# Minibinder contacts on a Clostridium GIY-YIG nuclease family protein

A methionine on a helical surface sat in the middle of the site, with charged side chains nearby and a short stretch of strand to one side. It belonged to the target, a GIY-YIG nuclease family protein from Clostridium, for which a 68-residue minibinder was designed. All structures and outcomes here came from prediction, and no affinity was measured.

Target sequence: MGVYIIVNKTRSNDKELIIKIGCSKNIHNRFKQIKKSFIFNGIKDELEIMQVIRCNKYKIMEKHLHQIMHSKKLINKYGNEWFKTDEDFLNRALMRIDLNYYK

Starting binder: MPTDRDYEIAKEFVREYFRREGIKPDAEMRFEYIRAAYRFVPSLEGTDEGSREVARAYLRELERRRAQ

Predicted starting complex, target first:
């Protein structure tokens, strides 16, 4: 259980990451559902789990990350909670998360 | 909170560490090592090789734990 970061490899490159930040009790099952949803909607983009942050208070952590990342939020047709960022911005955002608080 | 300068110092130290060790990190590994190295940023700004060796030893221990 925890927060996950999924990268859209098709739309991303070395300078620009298109990512989804979400949370789940079972991250691998959730990732499978997201991939199936892309296929159902005819979207051929390749997705990959980029990072997993395991914690018990994963819903609160997700909300906090969304607040930190709000300036990078995409308005898109793939669903909610997608962001356009770079690796350094994402790393700085993740470093603001106190893992002890979310245990 | 990390400043841009402190983050860059940690990032550069970690990039050099990966280069010296011949490691090709993924995104998760890059973040984990940068976060770990961030703890040593005051010591990394100077030319003190002893302090840099302490930081490298910490990263080697992190690497050992990941391999388990």
């Amino acid at each position: 259980m925890g927060v996950y970061i999924i990268v859209n490899k098709t739309r991303s490159n070395d300078k620009e990451l298109i990512i989804k930040i979400g949370c789940s009790k079972n991250i691998h099952n959730r990732f499978k559902q997201i991939k199936k949803s892309f296929i159902f909607n005819g979207i051929k983009d390749e997705l990959e789990i980029m990072q997993v942050i395991r914690c018990n208070k994963y819903k609160i952590m997700e909300k906090h990350l969304h607040q930190i990342m709000h300036s990078k939020k995409l308005i898109n047709k793939y669903g909610n909670e997608w962001f356009k960022t770079d690796e350094d911005f994402l790393n700085r955002a993740l470093m603001r998360i106190d893992l002890n608080y979310y245990k | 909170m990390p400043t841009d300068r402190d983050y860059e110092i940690a990032k550069e130290f970690v990039r050099e560490y990966f280069r010296r060790e011949g490691i090709k990190p993924d995104a998760e590994m890059r973040f984990e090592y940068i976060r770990a190295a961030y703890r040593f940023v005051p010591s990394l700004e100077g030319t003190d090789e002893g302090s840099r060796e302490v930081a490298r030893a910490y990263l080697r221990e992190l690497e050992r734990r990941r391999a388990q």

That methionine, M95, met binder residues P2, Y7, F31 and Y38. On binder helix 1, Y7 also hydrogen-bonded to target D88 and N91, while D4 and K11 formed salt bridges with target R92 and D88, respectively. On helix 2, R30 paired with target E87, and A27 and E28 rested against the target strand. Each mutant was compared with the parent sequence, meaning the best design up to that point.

## The strand edge, helix 1 and the N-terminal loop

E28S, in binder helix 2, was predicted to be neutral and was not kept. Glutamate had rested against target Q51, whereas serine only grazed M50 and Q51, suggesting that the longer side chain contributed little.

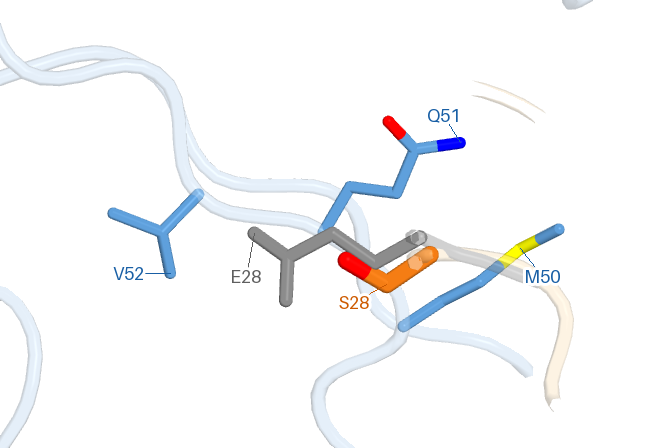
E28S beside target M50, Q51 and V52, with the old side chain in gray, the new one in orange and target residues in blue. Each close-up shows one of several predicted models, with close polar atoms joined by dashes; a bond that most other predictions lack is treated as absent in the text.

Y7V and K11R in helix 1, with R35P in helix 2, were predicted to diminish binding greatly. In the parent sequence, Y7 and K11 both engaged target D88, and R35 skimmed target M95 and L99. The mutant could not be placed reliably. Valine lacks tyrosine's ring and hydroxyl, and proline disrupts helices, so either could have been responsible.

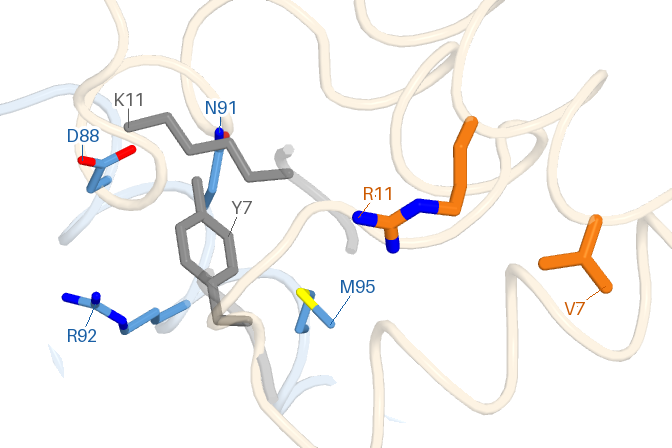
Y7V and K11R overlaid on the parent pose, with target D88, N91, R92 and M95.

With P2I, in the binder's N-terminal loop, the modelled interaction got stronger. Proline had touched only target M95, while isoleucine lay against both M95 and R92. The larger hydrophobic group probably covered the aliphatic stem of the arginine as well as the methionine. This mutant became the parent sequence.

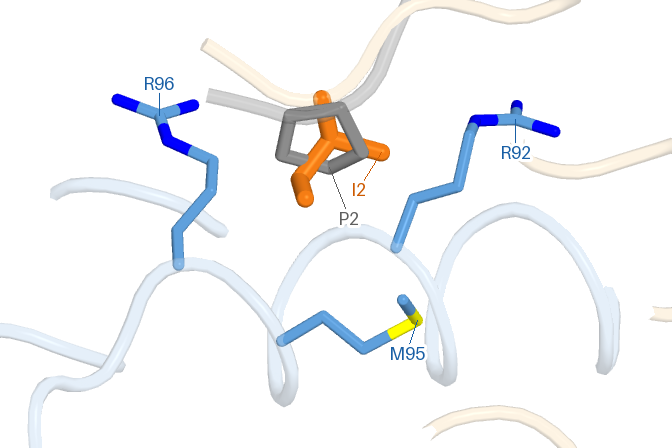
P2I with target R92, M95 and R96.

## Helix 2 and the surface around target M95

Y38V was predicted to leave binding about the same, so the parent sequence stood. Valine scarcely reached target M95, which the tyrosine had leaned on. Binder I34 gained contact with that methionine and may have compensated.

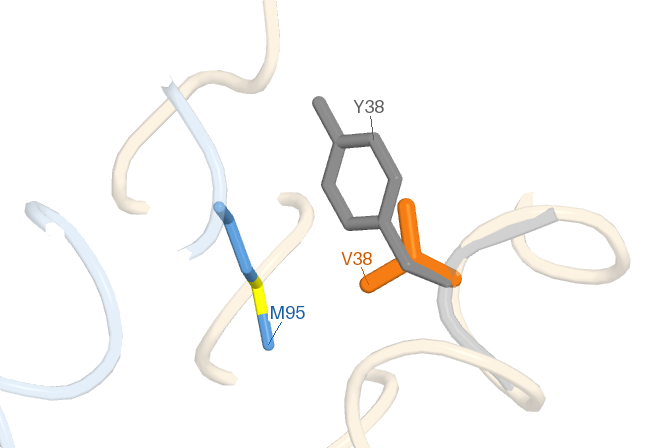
Y38V next to target M95.

The helix 2 pair R30A and F31P was predicted to be strongly deleterious. R30 had supplied the salt bridge to target E87, and F31 had covered target N91, L94 and M95. No dependable binding mode emerged, plausibly because a charge and a ring were removed just as a proline entered the helix.

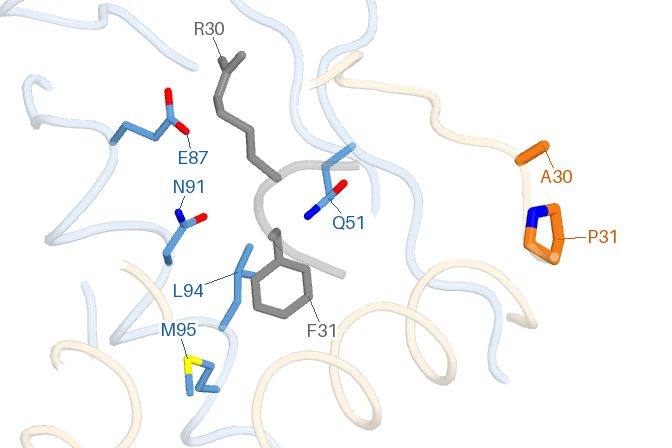
R30A and F31P overlaid on the parent pose, with target Q51, E87, N91, L94 and M95.

Combining I2K, K11R and A27L weakened the modelled interaction. Lysine at position 2 lost the loop's contacts with target R92 and M95. R11 kept the salt bridge to target D88 but brought its positive charge near R92, and L27 reached beyond target M50 to target V7 and L17. The binder shifted: its E8 gained a salt bridge to R92, Y7 lost its hydrogen bond to N91, and F31 traded M95 for M50. The new contacts apparently did not repay the losses at the centre.

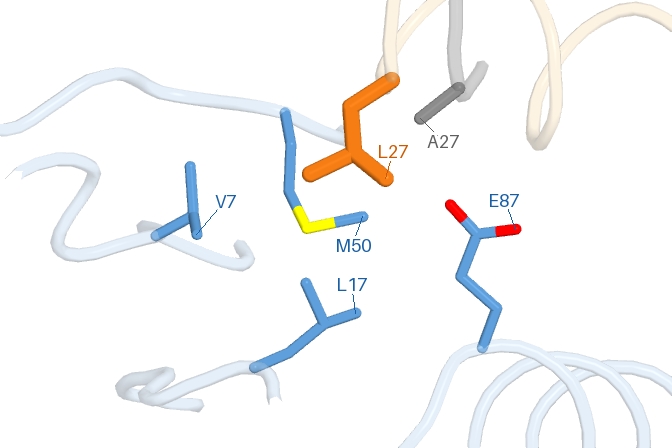
A27L among target V7, L17, M50 and E87.

R30N with F31W was predicted to diminish binding sharply, and the binder's position became uncertain. Asparagine could not reproduce the salt bridge to target E87, and tryptophan may have been too bulky for the surface at target N91, L94 and M95. The two effects could not be separated.

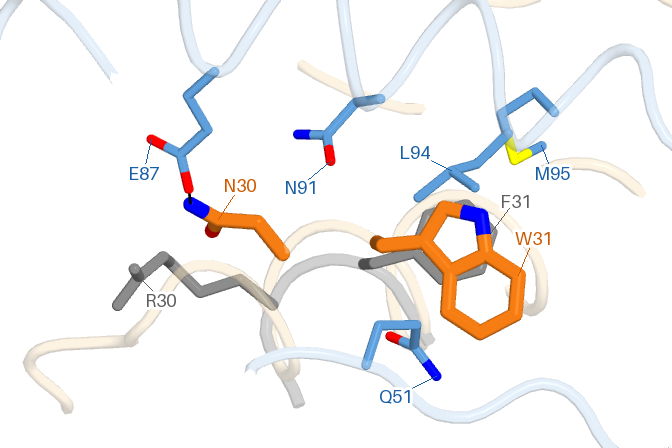
R30N and F31W with target Q51, E87, N91, L94 and M95.

## Helix 1 beside target D88 and R92

D4E and R15L, both in helix 1, were together predicted to boost binding and were carried forward. In the parent sequence, D4 made only a salt bridge with target R92. Glutamate, one methylene longer, kept that bridge and also lay against the arginine. Position 15 had no lasting target contact before or after. The extra reach was a plausible explanation, though leucine could also have helped by favoring the helix.

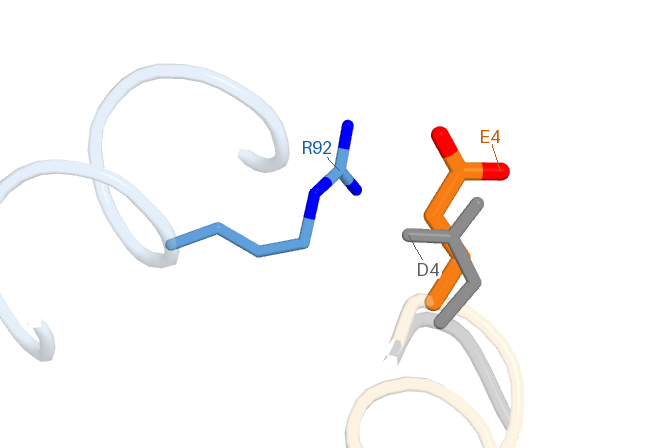
D4E facing target R92.

The mutant carrying I2V, E4W and F31Y was predicted to bind more weakly. V2 added a backbone hydrogen bond to target R92 and contact with R96. W4 spread across target D88, F89 and R92 but gave up the salt bridge. Y31 lost target M95, which binder I34 picked up. Losing the charge pair or the ring's contact with methionine may have outweighed the additions.

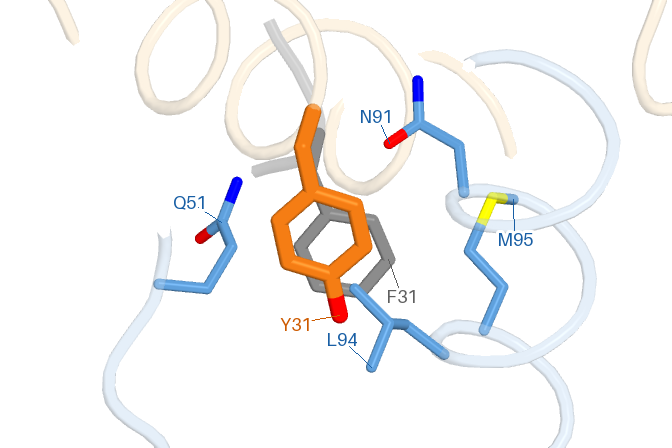
F31Y with target Q51, N91, L94 and M95.

Y7L, K11A and E28D made the modelled interaction much weaker, leaving no trustworthy placement. Leucine could not make Y7's side-chain hydrogen bonds, and alanine could not pair with target D88. These losses seemed likelier causes than shortening E28 beside target Q51, since serine had been tolerated there.

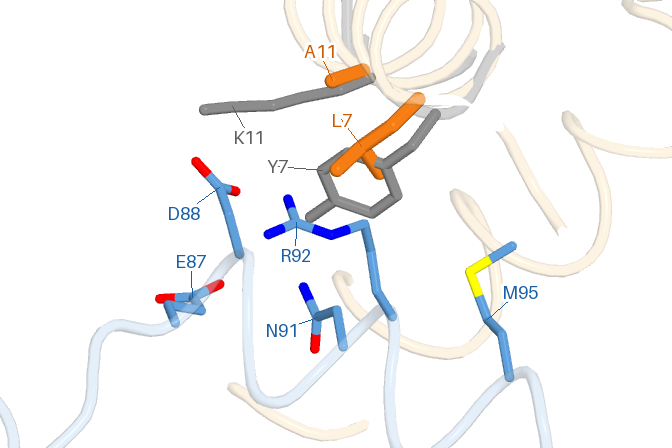
Y7L and K11A overlaid on the parent pose, with target E87, D88, N91, R92 and M95.

## The helix 2 rim

R39Q was predicted to be neutral and was not adopted. Neither side chain made a persistent target contact, so the binder's charge at this position appeared dispensable.

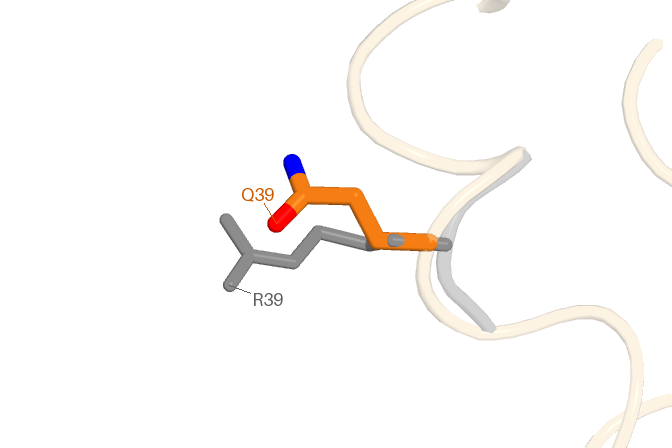
R39Q, with no target residue near enough to draw.

One turn earlier in the helix, R35I was predicted to be highly deleterious. Arginine lay against target M95 in the parent sequence, and isoleucine kept that contact while adding target D98. The contacts alone did not explain so large a drop. Possibly a flexible, positive side chain suited the neighbourhood of that aspartate better than a branched hydrophobic one.

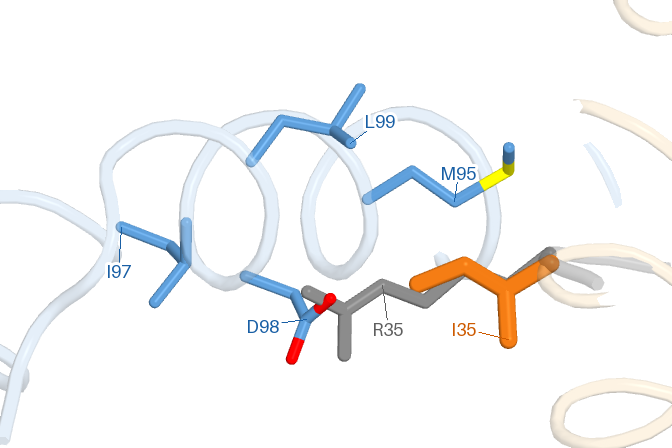
R35I with target M95, I97, D98 and L99.

## The two-helix face and its surroundings

Y7E, E28S and F31H together were predicted to diminish binding severely, and the mutant had no well-defined place on the target. The Y7 and F31 rings, which had shared target N91 and M95, both gave way to more polar groups. Glutamate at position 7 may also have been repelled by target D88.

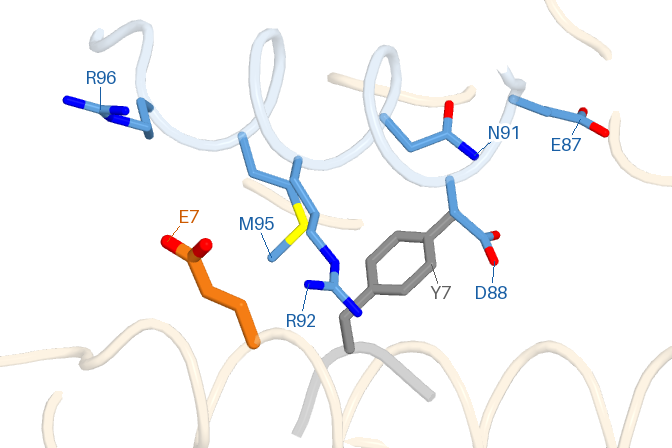
Y7E with target E87, D88, N91, R92, M95 and R96.

With K11F and E28S, the modelled interaction became far weaker and its geometry unreliable. E28S alone had been neutral in the starting binder, which pointed to K11F. Phenylalanine would have removed the salt bridge and set a nonpolar ring beside the carboxylate of target D88.

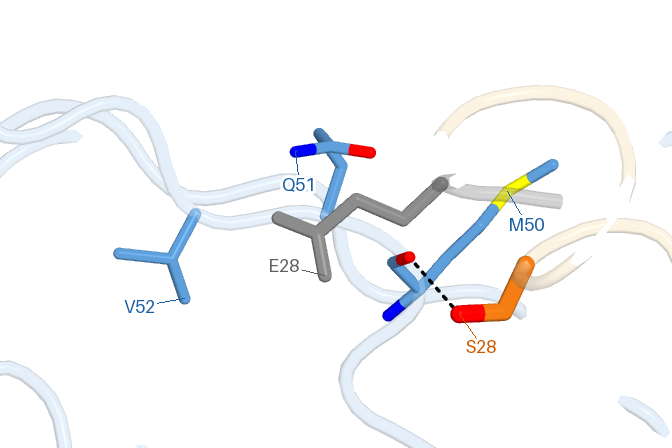
E28S near target M50, Q51 and V52.

Y7L plus R30Y was predicted to be very deleterious, with no convincing complex. Y7 had hydrogen-bonded to target D88 and N91, and R30 had paired with target E87. Each binder helix thus lost a polar link to the same acidic patch, a likely reason for the decline.

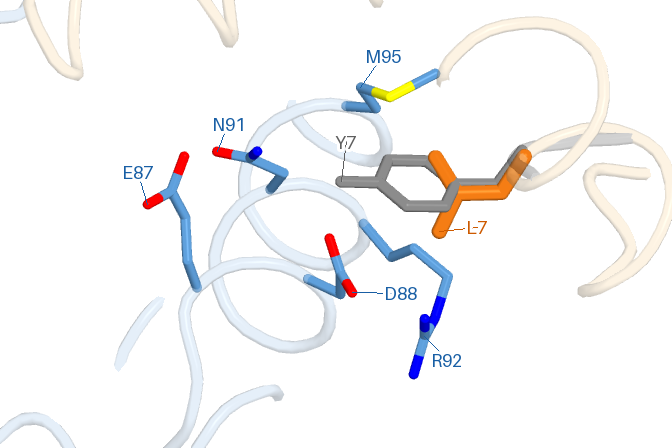
Y7L overlaid on the parent pose, with target E87, D88, N91, R92 and M95.

E21K in helix 1, with R35Q and R39F in helix 2, was predicted to diminish binding markedly. Glutamine only brushed target M95, where arginine had rested, and positions 21 and 39 stayed out of regular contact. This small change hardly accounted for the outcome, although it fitted the earlier sensitivity of position 35.

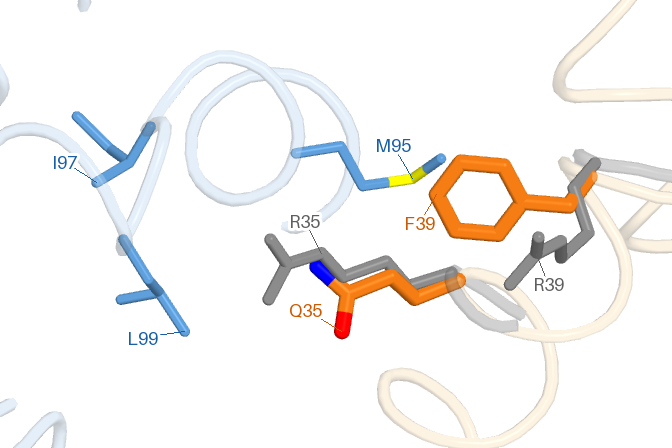
R35Q and R39F with target M95, I97 and L99.

I2E, E8R and F31N greatly weakened the modelled interaction, and no reliable placement was found. I2 and F31 had both offered nonpolar surface to target M95, which glutamate and asparagine were unlikely to replace. E8R removed a negative charge near target D88, but any benefit was hidden in this combination.

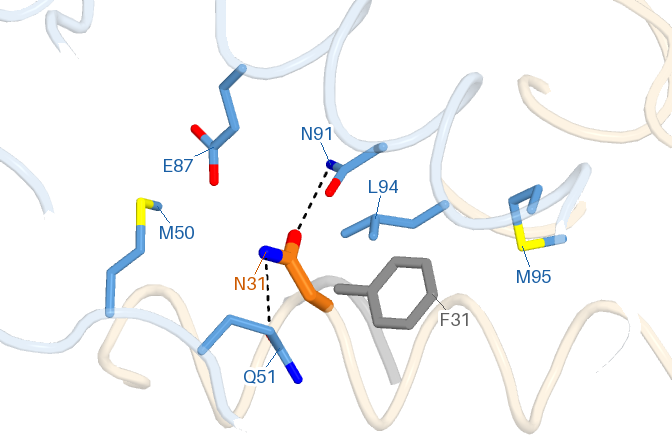
F31N with target M50, Q51, E87, N91, L94 and M95.

T3D in the loop, V14A in helix 1 and Y33F in helix 2 were jointly predicted to be beneficial and were kept. None of these positions held a lasting target contact before or after. Elsewhere, binder M1 gained contact with target R96, while E4 lost its salt bridge to target R92 but stayed against it. The gain may have come from a subtle adjustment of the binder's own structure, and no single mutation could be credited.

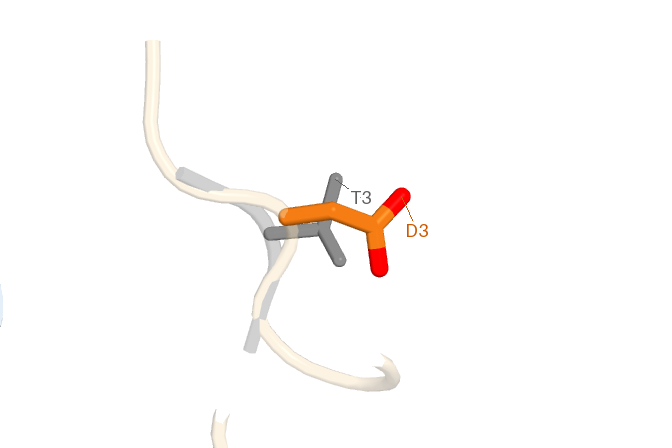
T3D, with no target residue near enough to draw.

## The whole interface

The best design carried P2I, T3D, D4E, V14A, R15L and Y33F. It was predicted to bind far more strongly than the starting binder, and its interface was modelled with confidence.

Final binder: MIDERDYEIAKEFALEYFRREGIKPDAEMRFEFIRAAYRFVPSLEGTDEGSREVARAYLRELERRRAQ

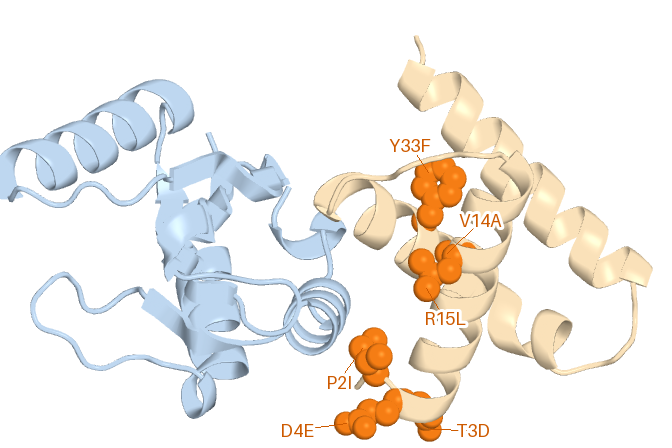
The final complex, with the target in pale blue, the binder in pale orange and side chains that differ from the start as orange spheres.

The predictions favored a binder that surrounded target M95 with nonpolar surface: isoleucine at position 2, tyrosine at 7 and phenylalanine at 31, with arginine alongside at 35. They also favored polar partners for the acidic patch, with binder Y7 hydrogen-bonding to target D88 and N91, K11 pairing with D88 and R30 with E87. Glutamate at binder position 4 appeared to suit target R92, although its salt bridge did not persist. Single mutations supported I2 and R35 directly, whereas the evidence for positions 4, 7, 11, 30 and 31 came from combinations.

Binder positions 28, 38 and 39 each tolerated a smaller side chain. The changes to avoid, by these predictions, were replacing R35 and making combinations that put a charge at position 2, replaced Y7 or F31, removed the positive charge at 11 or 30, or introduced proline into helix 2.